# A helical minibinder against a DUF302 domain-containing protein

The starting design was a 65-residue minibinder that laid its first helix across a largely helical surface of a bacterial DUF302 domain-containing protein.

Target sequence: MRKYLSILAGLLFAGVVLAQKGANNMNNQASKFSVDETMGRIEQILQKMDIPVFAKFDHQKNAEEVGLDLRPNQVIVFGSPKVGTKLMQENPAISIELPLKISVWEDKNGKVWTSFPQMEHLASEYGLEKEPVIGKMQELLEKIVNQSTDNNK

Starting binder sequence: DDLDPEDEKEMLALTLQILMGEETEELKKAIDFILNTDSIEAARKEFREFAKNYLKEQGAPYYFQ

Backbone model:
Amino acid sequence: MRKYLSILAGLLFAGVVLAQKGANNMNNQASKFSVDETMGRIEQILQKMDIPVFAKFDHQKNAEEVGLDLRPNQVIVFGSPKVGTKLMQENPAISIELPLKISVWEDKNGKVWTSFPQMEHLASEYGLEKEPVIGKMQELLEKIVNQSTDNNK
Amino acid sequence: DDLDPEDEKEMLALTLQILMGEETEELKKAIDFILNTDSIEAARKEFREFAKNYLKEQGAPYYFQ
């Protein structure tokens, strides 16, 4: 007897719908502060944690330099070479995702957001989602954005 | 500079765990001290001294000022 209907129903509807509804590739956290102030708060936290900042990008400024308009949008790039190297030793292809980055941007309604990729999802693309450090990195990123976007009292 | 001291201690401990990559008894003691001290200055000092000593034991030069 044909089993094609049960295979189709089980594979296409239950699995795909639940994955799409449960999946969130990005952490997006609203900020009570401007883009500049949120960036400064992130920098201060990274400094207190002795985490090197490698680069900052001001996309709005870069857009203005080529005659285009963009709402405030900045990226801060930071991390530890030791942690990044250990991950790249396991799968070199993850190098395109490192160092870690947080984006801070203003939406069309003037609301400010922080964004970073959920580490389990990012790492899963490289087969690294179960590495213990991935969960700790996610937790640290969450604490950074929570502290930089709101008063934590 | 207005991090809540308890949140800062948790972040310091978490950062040290990420940086060291392995759970030695020395790391566990440092984490326990950082999380339980009443002094944020003591927590910060323990964090810096542990990280500095780790780099020194690896033979890497320490340029932190």

Along that helix, binder Met11, Leu12, Leu14, Thr15 and Ile18 covered a hydrophobic patch that included target Met49, Ile51, Met137 and Leu140, while binder Glu10 formed a salt bridge with target Lys143. From the binder's third helix, Phe47 and Tyr54 reached target Met49 and Lys82, respectively. All structures and binding outcomes described here were computed predictions rather than measurements.

## The surface around target Met49 and Ile51

The T15L design was dropped, being predicted to bind worse than the starting design, which served as the baseline. Binder Thr15 had rested on target Ile51, and leucine reached Met49 as well. Despite new contacts from binder Glu8 and Gln17, binder Phe47 lost its hold on target Met49 and Asp50, suggesting that the larger side chain crowded a neighbour.

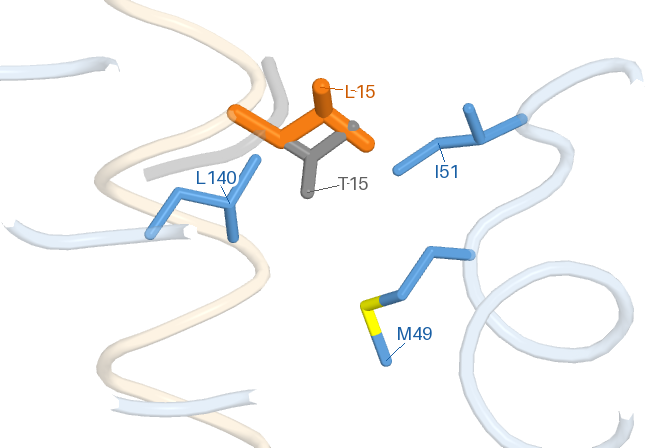
T15L beside target Met49, Ile51 and Leu140, with the old side chain gray, the new one orange and target residues blue. These views use one predicted model apiece and draw its polar contacts as dashes; the text follows the consensus of the predictions, so the two can differ.

Taken alone, F47I was expected to bind less tightly than the baseline. The ring of binder Phe47 had lain against target Met49 and Asp50, a surface that a shorter, branched isoleucine might cover poorly. No reliable pose emerged to confirm this.

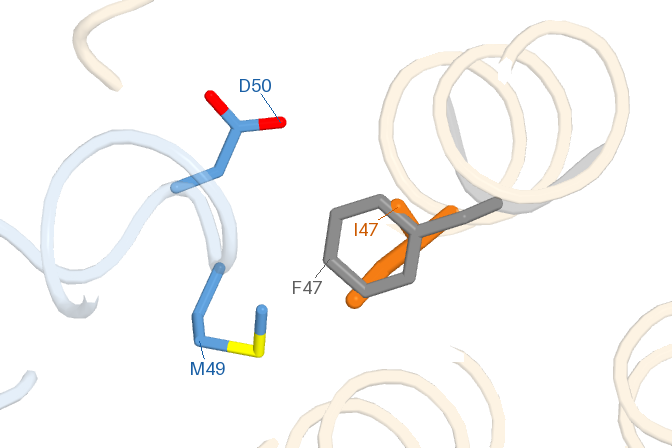
F47I with target Met49 and Asp50.

With L3W/I18W, predicted binding got worse. Binder Leu3 had touched target Ile45, Lys48 and Gln147, while binder Ile18 had nestled among target Val83, Val133, Lys136, Met137 and Leu140. Tryptophan may have been too bulky, but the binder's placement was uncertain and neither change could be blamed separately.

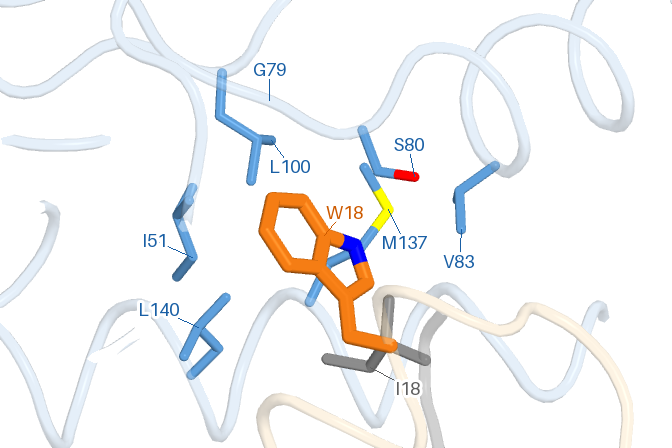
I18W with target Ile51, Gly79, Ser80, Val83, Leu100, Met137 and Leu140.

The L12V design bound far worse in the prediction. Binder Leu12 had leaned on target Met49. Valine has less reach and is less favorable in a helix, and either property could have mattered, although the complex was too uncertain to interpret.

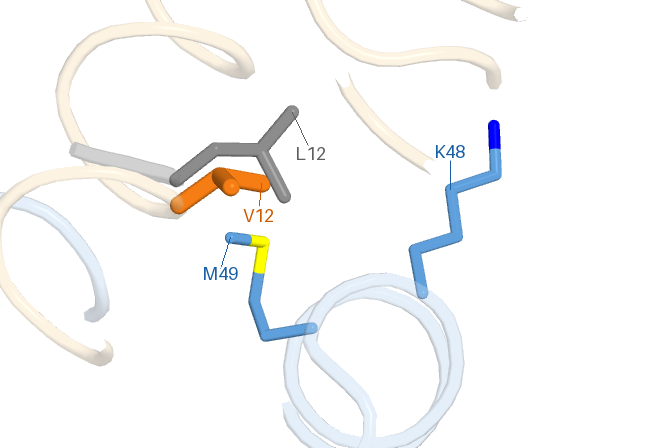
L12V with target Lys48 and Met49.

The computed verdict on T15I/L19Y was reduced binding. Binder Thr15 had met target Ile51, and the backbone of binder Leu19 had hydrogen-bonded to target Lys82. Both replacements added bulk, but without a dependable pose, crowding at either site remained conjecture.

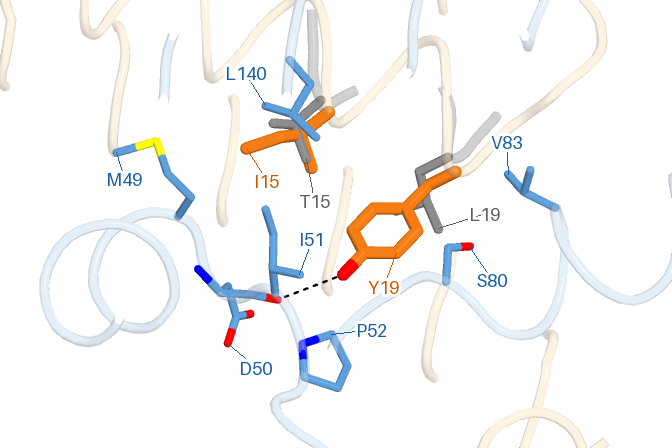
T15I/L19Y with target Met49, Asp50, Ile51, Pro52, Ser80, Val83 and Leu140.

## The polar edges at target Gln147 and Lys82

The D7Q design was predicted to bind better and became the baseline. Binder Asp7 had hydrogen-bonded to target Gln147, whereas glutamine lay against that residue; farther along, binder Leu19 gained packing against target Lys82. A longer, neutral side chain that favors helices may have suited this edge better.

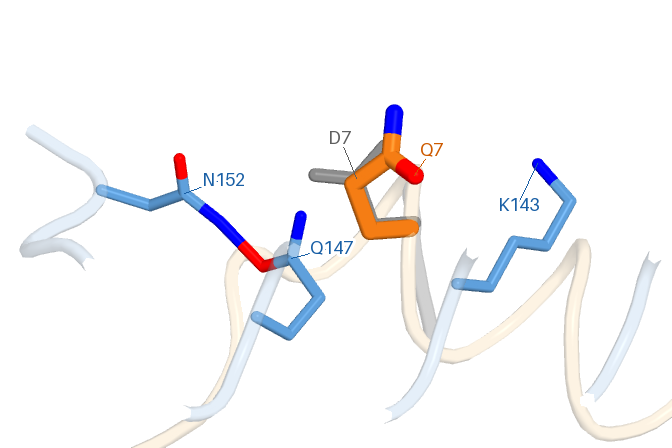
D7Q with target Lys143, Gln147 and Asn152.

Added on its own to that baseline, M20V was expected to tighten binding, and it too was carried forward. Binder Met20 had only grazed target Lys82 and Lys86 in the D7Q design. Val20 restored the backbone hydrogen bond to Lys82 seen at the start, and binder Tyr62 gained a hydrogen bond to target Asp50. The smaller side chain perhaps let the helix end settle closer.

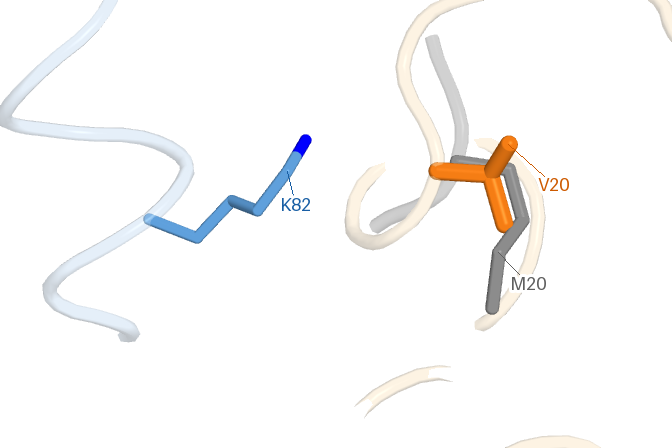
M20V with target Lys82.

## The hydrophobic centre and its flanks

When it came to I18M, modelled binding got far worse. Binder Met18 retained contact with target Val133, Lys136, Met137 and Leu140 but lost isoleucine's contact with Val83, and the bond from binder Tyr62 to target Asp50 disappeared. Since both side chains are hydrophobic, the pocket appeared to prefer isoleucine's compact, branched shape.

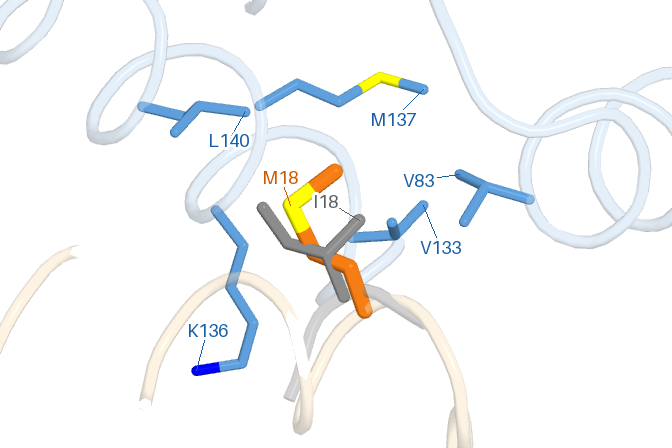
I18M with target Val83, Val133, Lys136, Met137 and Leu140.

The D4T/F47H design was predicted to bind far worse than the baseline. Binder Asp4 had brushed target Gln147, and threonine made no lasting contact. Binder His47 kept phenylalanine's contact with target Asp50 but not Met49, which binder Thr15 now touched. Binder Leu3 also left target Ile45, and binder Gln7 lost both its packing on target Gln147 and a hydrogen bond it had acquired to Lys143. A more polar ring plausibly suited methionine poorly, though the two changes were not separated.

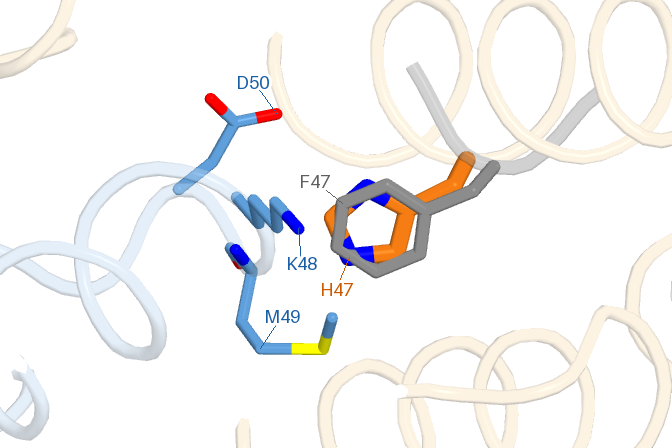
F47H with target Lys48, Met49 and Asp50.

The verdict on M11L was reduced predicted binding. Binder Met11 had stretched among target Ile45, Met49, Leu140, Lys143 and Ile144, whereas leucine reached only Met49 and Lys143. Binder Gln7 lost its bond to target Lys143, and binder Ile18 parted from target Met137. This site seemed to need methionine's length and flexibility.

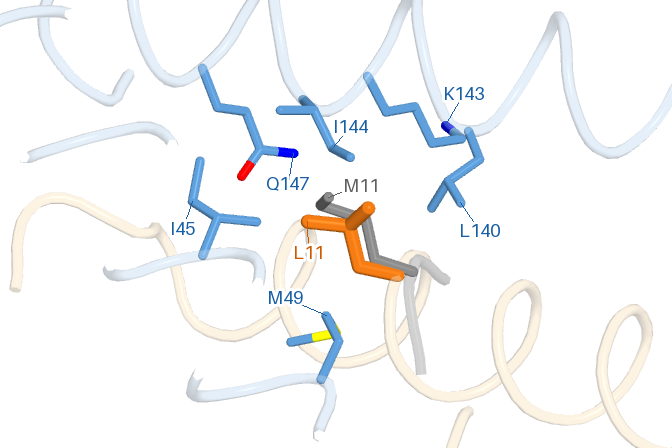
M11L with target Ile45, Met49, Leu140, Lys143, Ile144 and Gln147.

## The binder's terminal loops and the rim

The D2L/Q7Y design brought no appreciable gain or loss in predicted binding and was not kept. Where binder Asp2 had skimmed target Gln44 and Lys48, leucine lay against Arg41, Gln44 and Ile45. Binder Tyr7 packed against target Lys143 and Gln147, replacing glutamine's hydrogen bond to Lys143 with one to that residue's backbone. The added contacts did not explain the level result, and the changes may have offset each other.

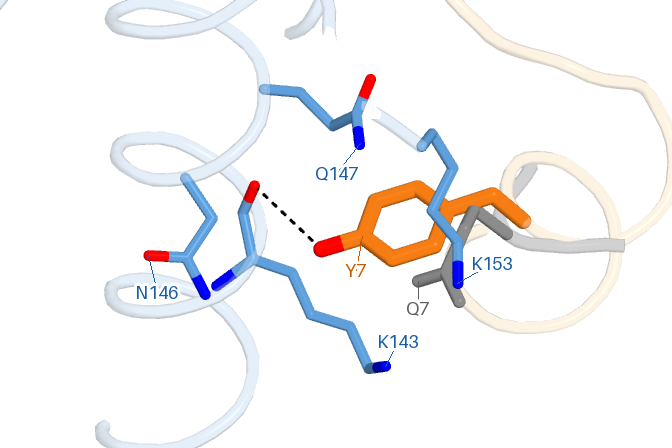
Q7Y with target Lys143, Asn146, Gln147 and Lys153.

By itself, L19K was expected to bind less tightly than the baseline. Binder Leu19 had lightly touched target Ser80, Lys82 and Val83; lysine instead formed a salt bridge with target Asp50 and hydrogen-bonded to its backbone. Meanwhile, binder Tyr62 and Gln7 lost their bonds to target Asp50 and Lys143, and binder Tyr54 lost its packing against target Lys82. The new ion pair apparently cost more than it supplied.

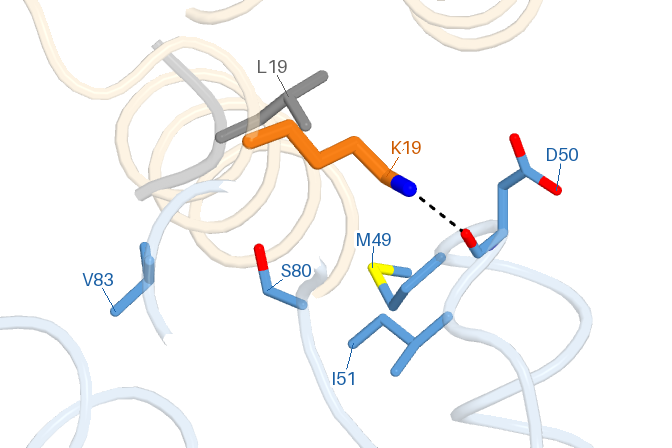
L19K with target Met49, Asp50, Ile51, Ser80 and Val83.

With F64K, computed binding stayed about where it was, and the baseline stood. Neither phenylalanine nor lysine at this binder loop position held a steady contact with the target, which probably explained the indifference. Elsewhere, binder Glu10 gained packing against target Lys143.

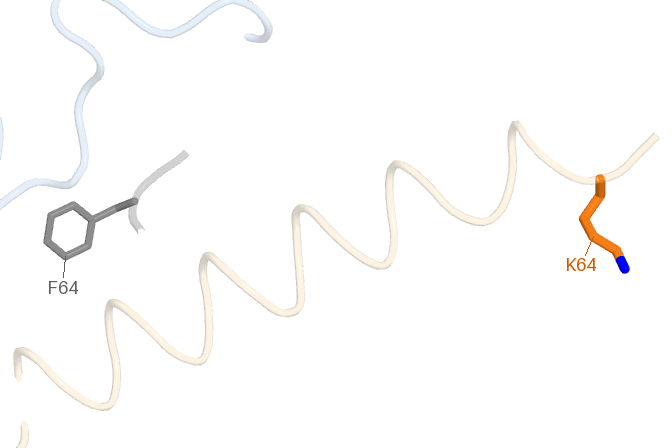
F64K, with the old binder laid onto the new pose and no target residue close enough to draw.

The A60L/F64G design bound better in the prediction, and both changes entered the baseline. Neither original binder residue had engaged the target consistently. Leu60 now rested against target Lys82, while Gly64 just grazed target Asp50. Leucine can pack along the hydrocarbon stem of a lysine, and glycine may have relaxed the loop, but neither change was tested alone.

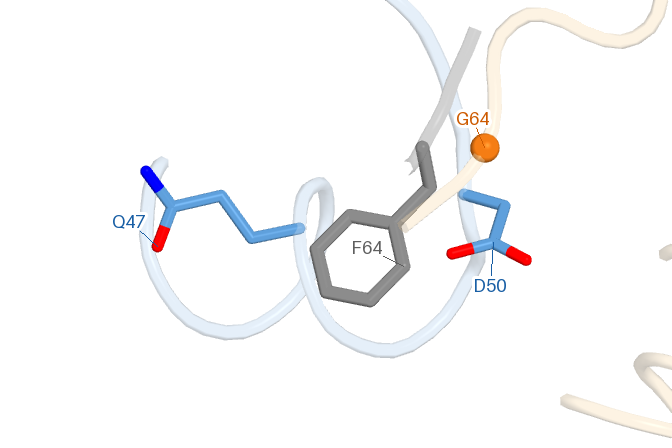
F64G with target Gln47 and Asp50.

## Beside target Lys48 and Lys82

For R44D, the modelled verdict was reduced binding. Binder Arg44 had sat near the like charge of target Lys48, so an acid might have seemed attractive, yet aspartate scarcely reached the lysine. The contacts did not account for the loss; aspartate's weak tendency to form helices was one possible cause.

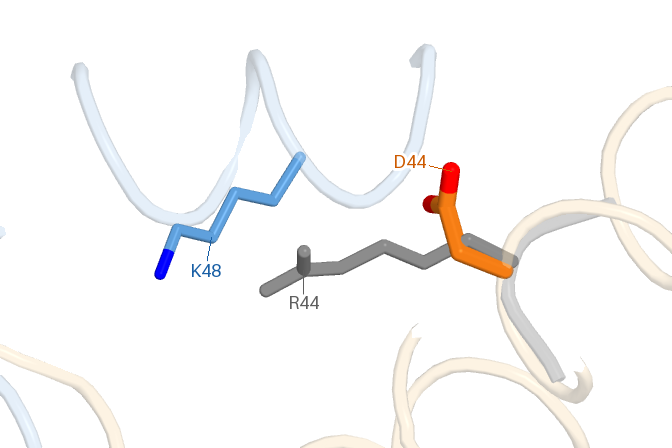
R44D with target Lys48.

The V20R design was dropped, with far worse predicted binding. Binder Arg20 made the same backbone hydrogen bond to target Lys82 as valine had, so the contacts offered no explanation. A positive charge near that lysine may have been unfavorable, and a preference for a compact side chain would also fit valine's advantage over methionine.

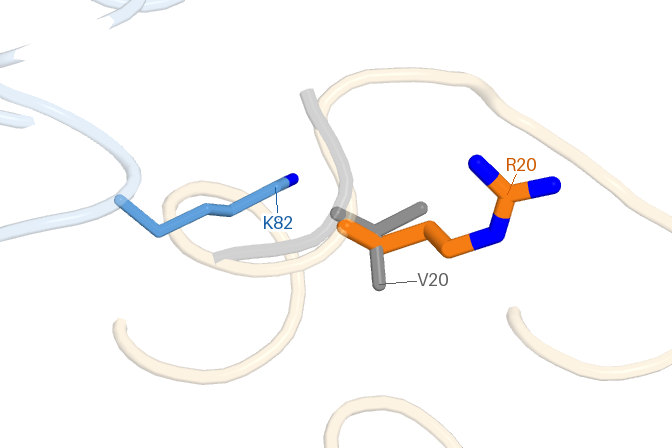
V20R with target Lys82.

## What the target wanted from a binder

The best design overall carried D7Q/M20V/A60L/F64G. It was predicted to bind far better than the start, with a confidently modelled interface.

Its sequence: DDLDPEQEKEMLALTLQILVGEETEELKKAIDFILNTDSIEAARKEFREFAKNYLKEQGLPYYGQ

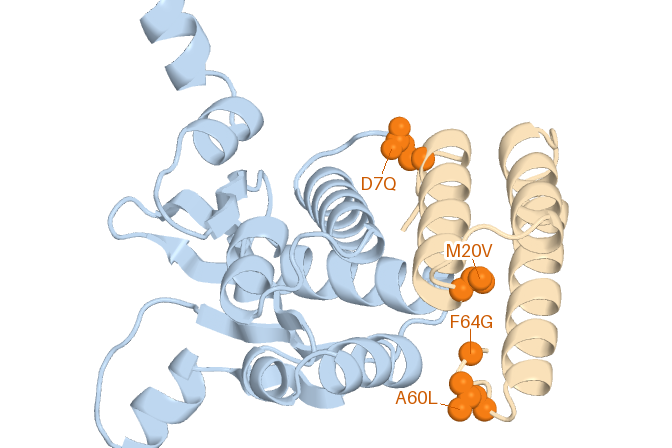
The whole final complex, with the target pale blue, the binder pale orange and the side chains that differ from the start as orange spheres.

The predictions favored a closely fitted hydrophobic face on the binder: long, flexible Met11 between target Ile45 and Leu140, branched Ile18 in the pocket by target Val83, Leu12 and aromatic Phe47 against target Met49, and small Thr15 on target Ile51. Binder Glu10, Leu14, Tyr54, Tyr62 and Tyr63 also made contacts but were never varied.

At the edges, they favored neutral glutamine at binder position 7, compact valine at 20, and the loop pairing of leucine at 60 with glycine at 64. They disfavored shorter side chains at 11 and 12, leucine at 15, methionine at 18 and loss of the phenyl ring at 47. They also disfavored a positive charge at 19 or 20 and aspartate at 44, even where an opposite charge lay nearby on the target. Preserving the existing fit generally counted for more in predicted binding than adding contacts at its expense.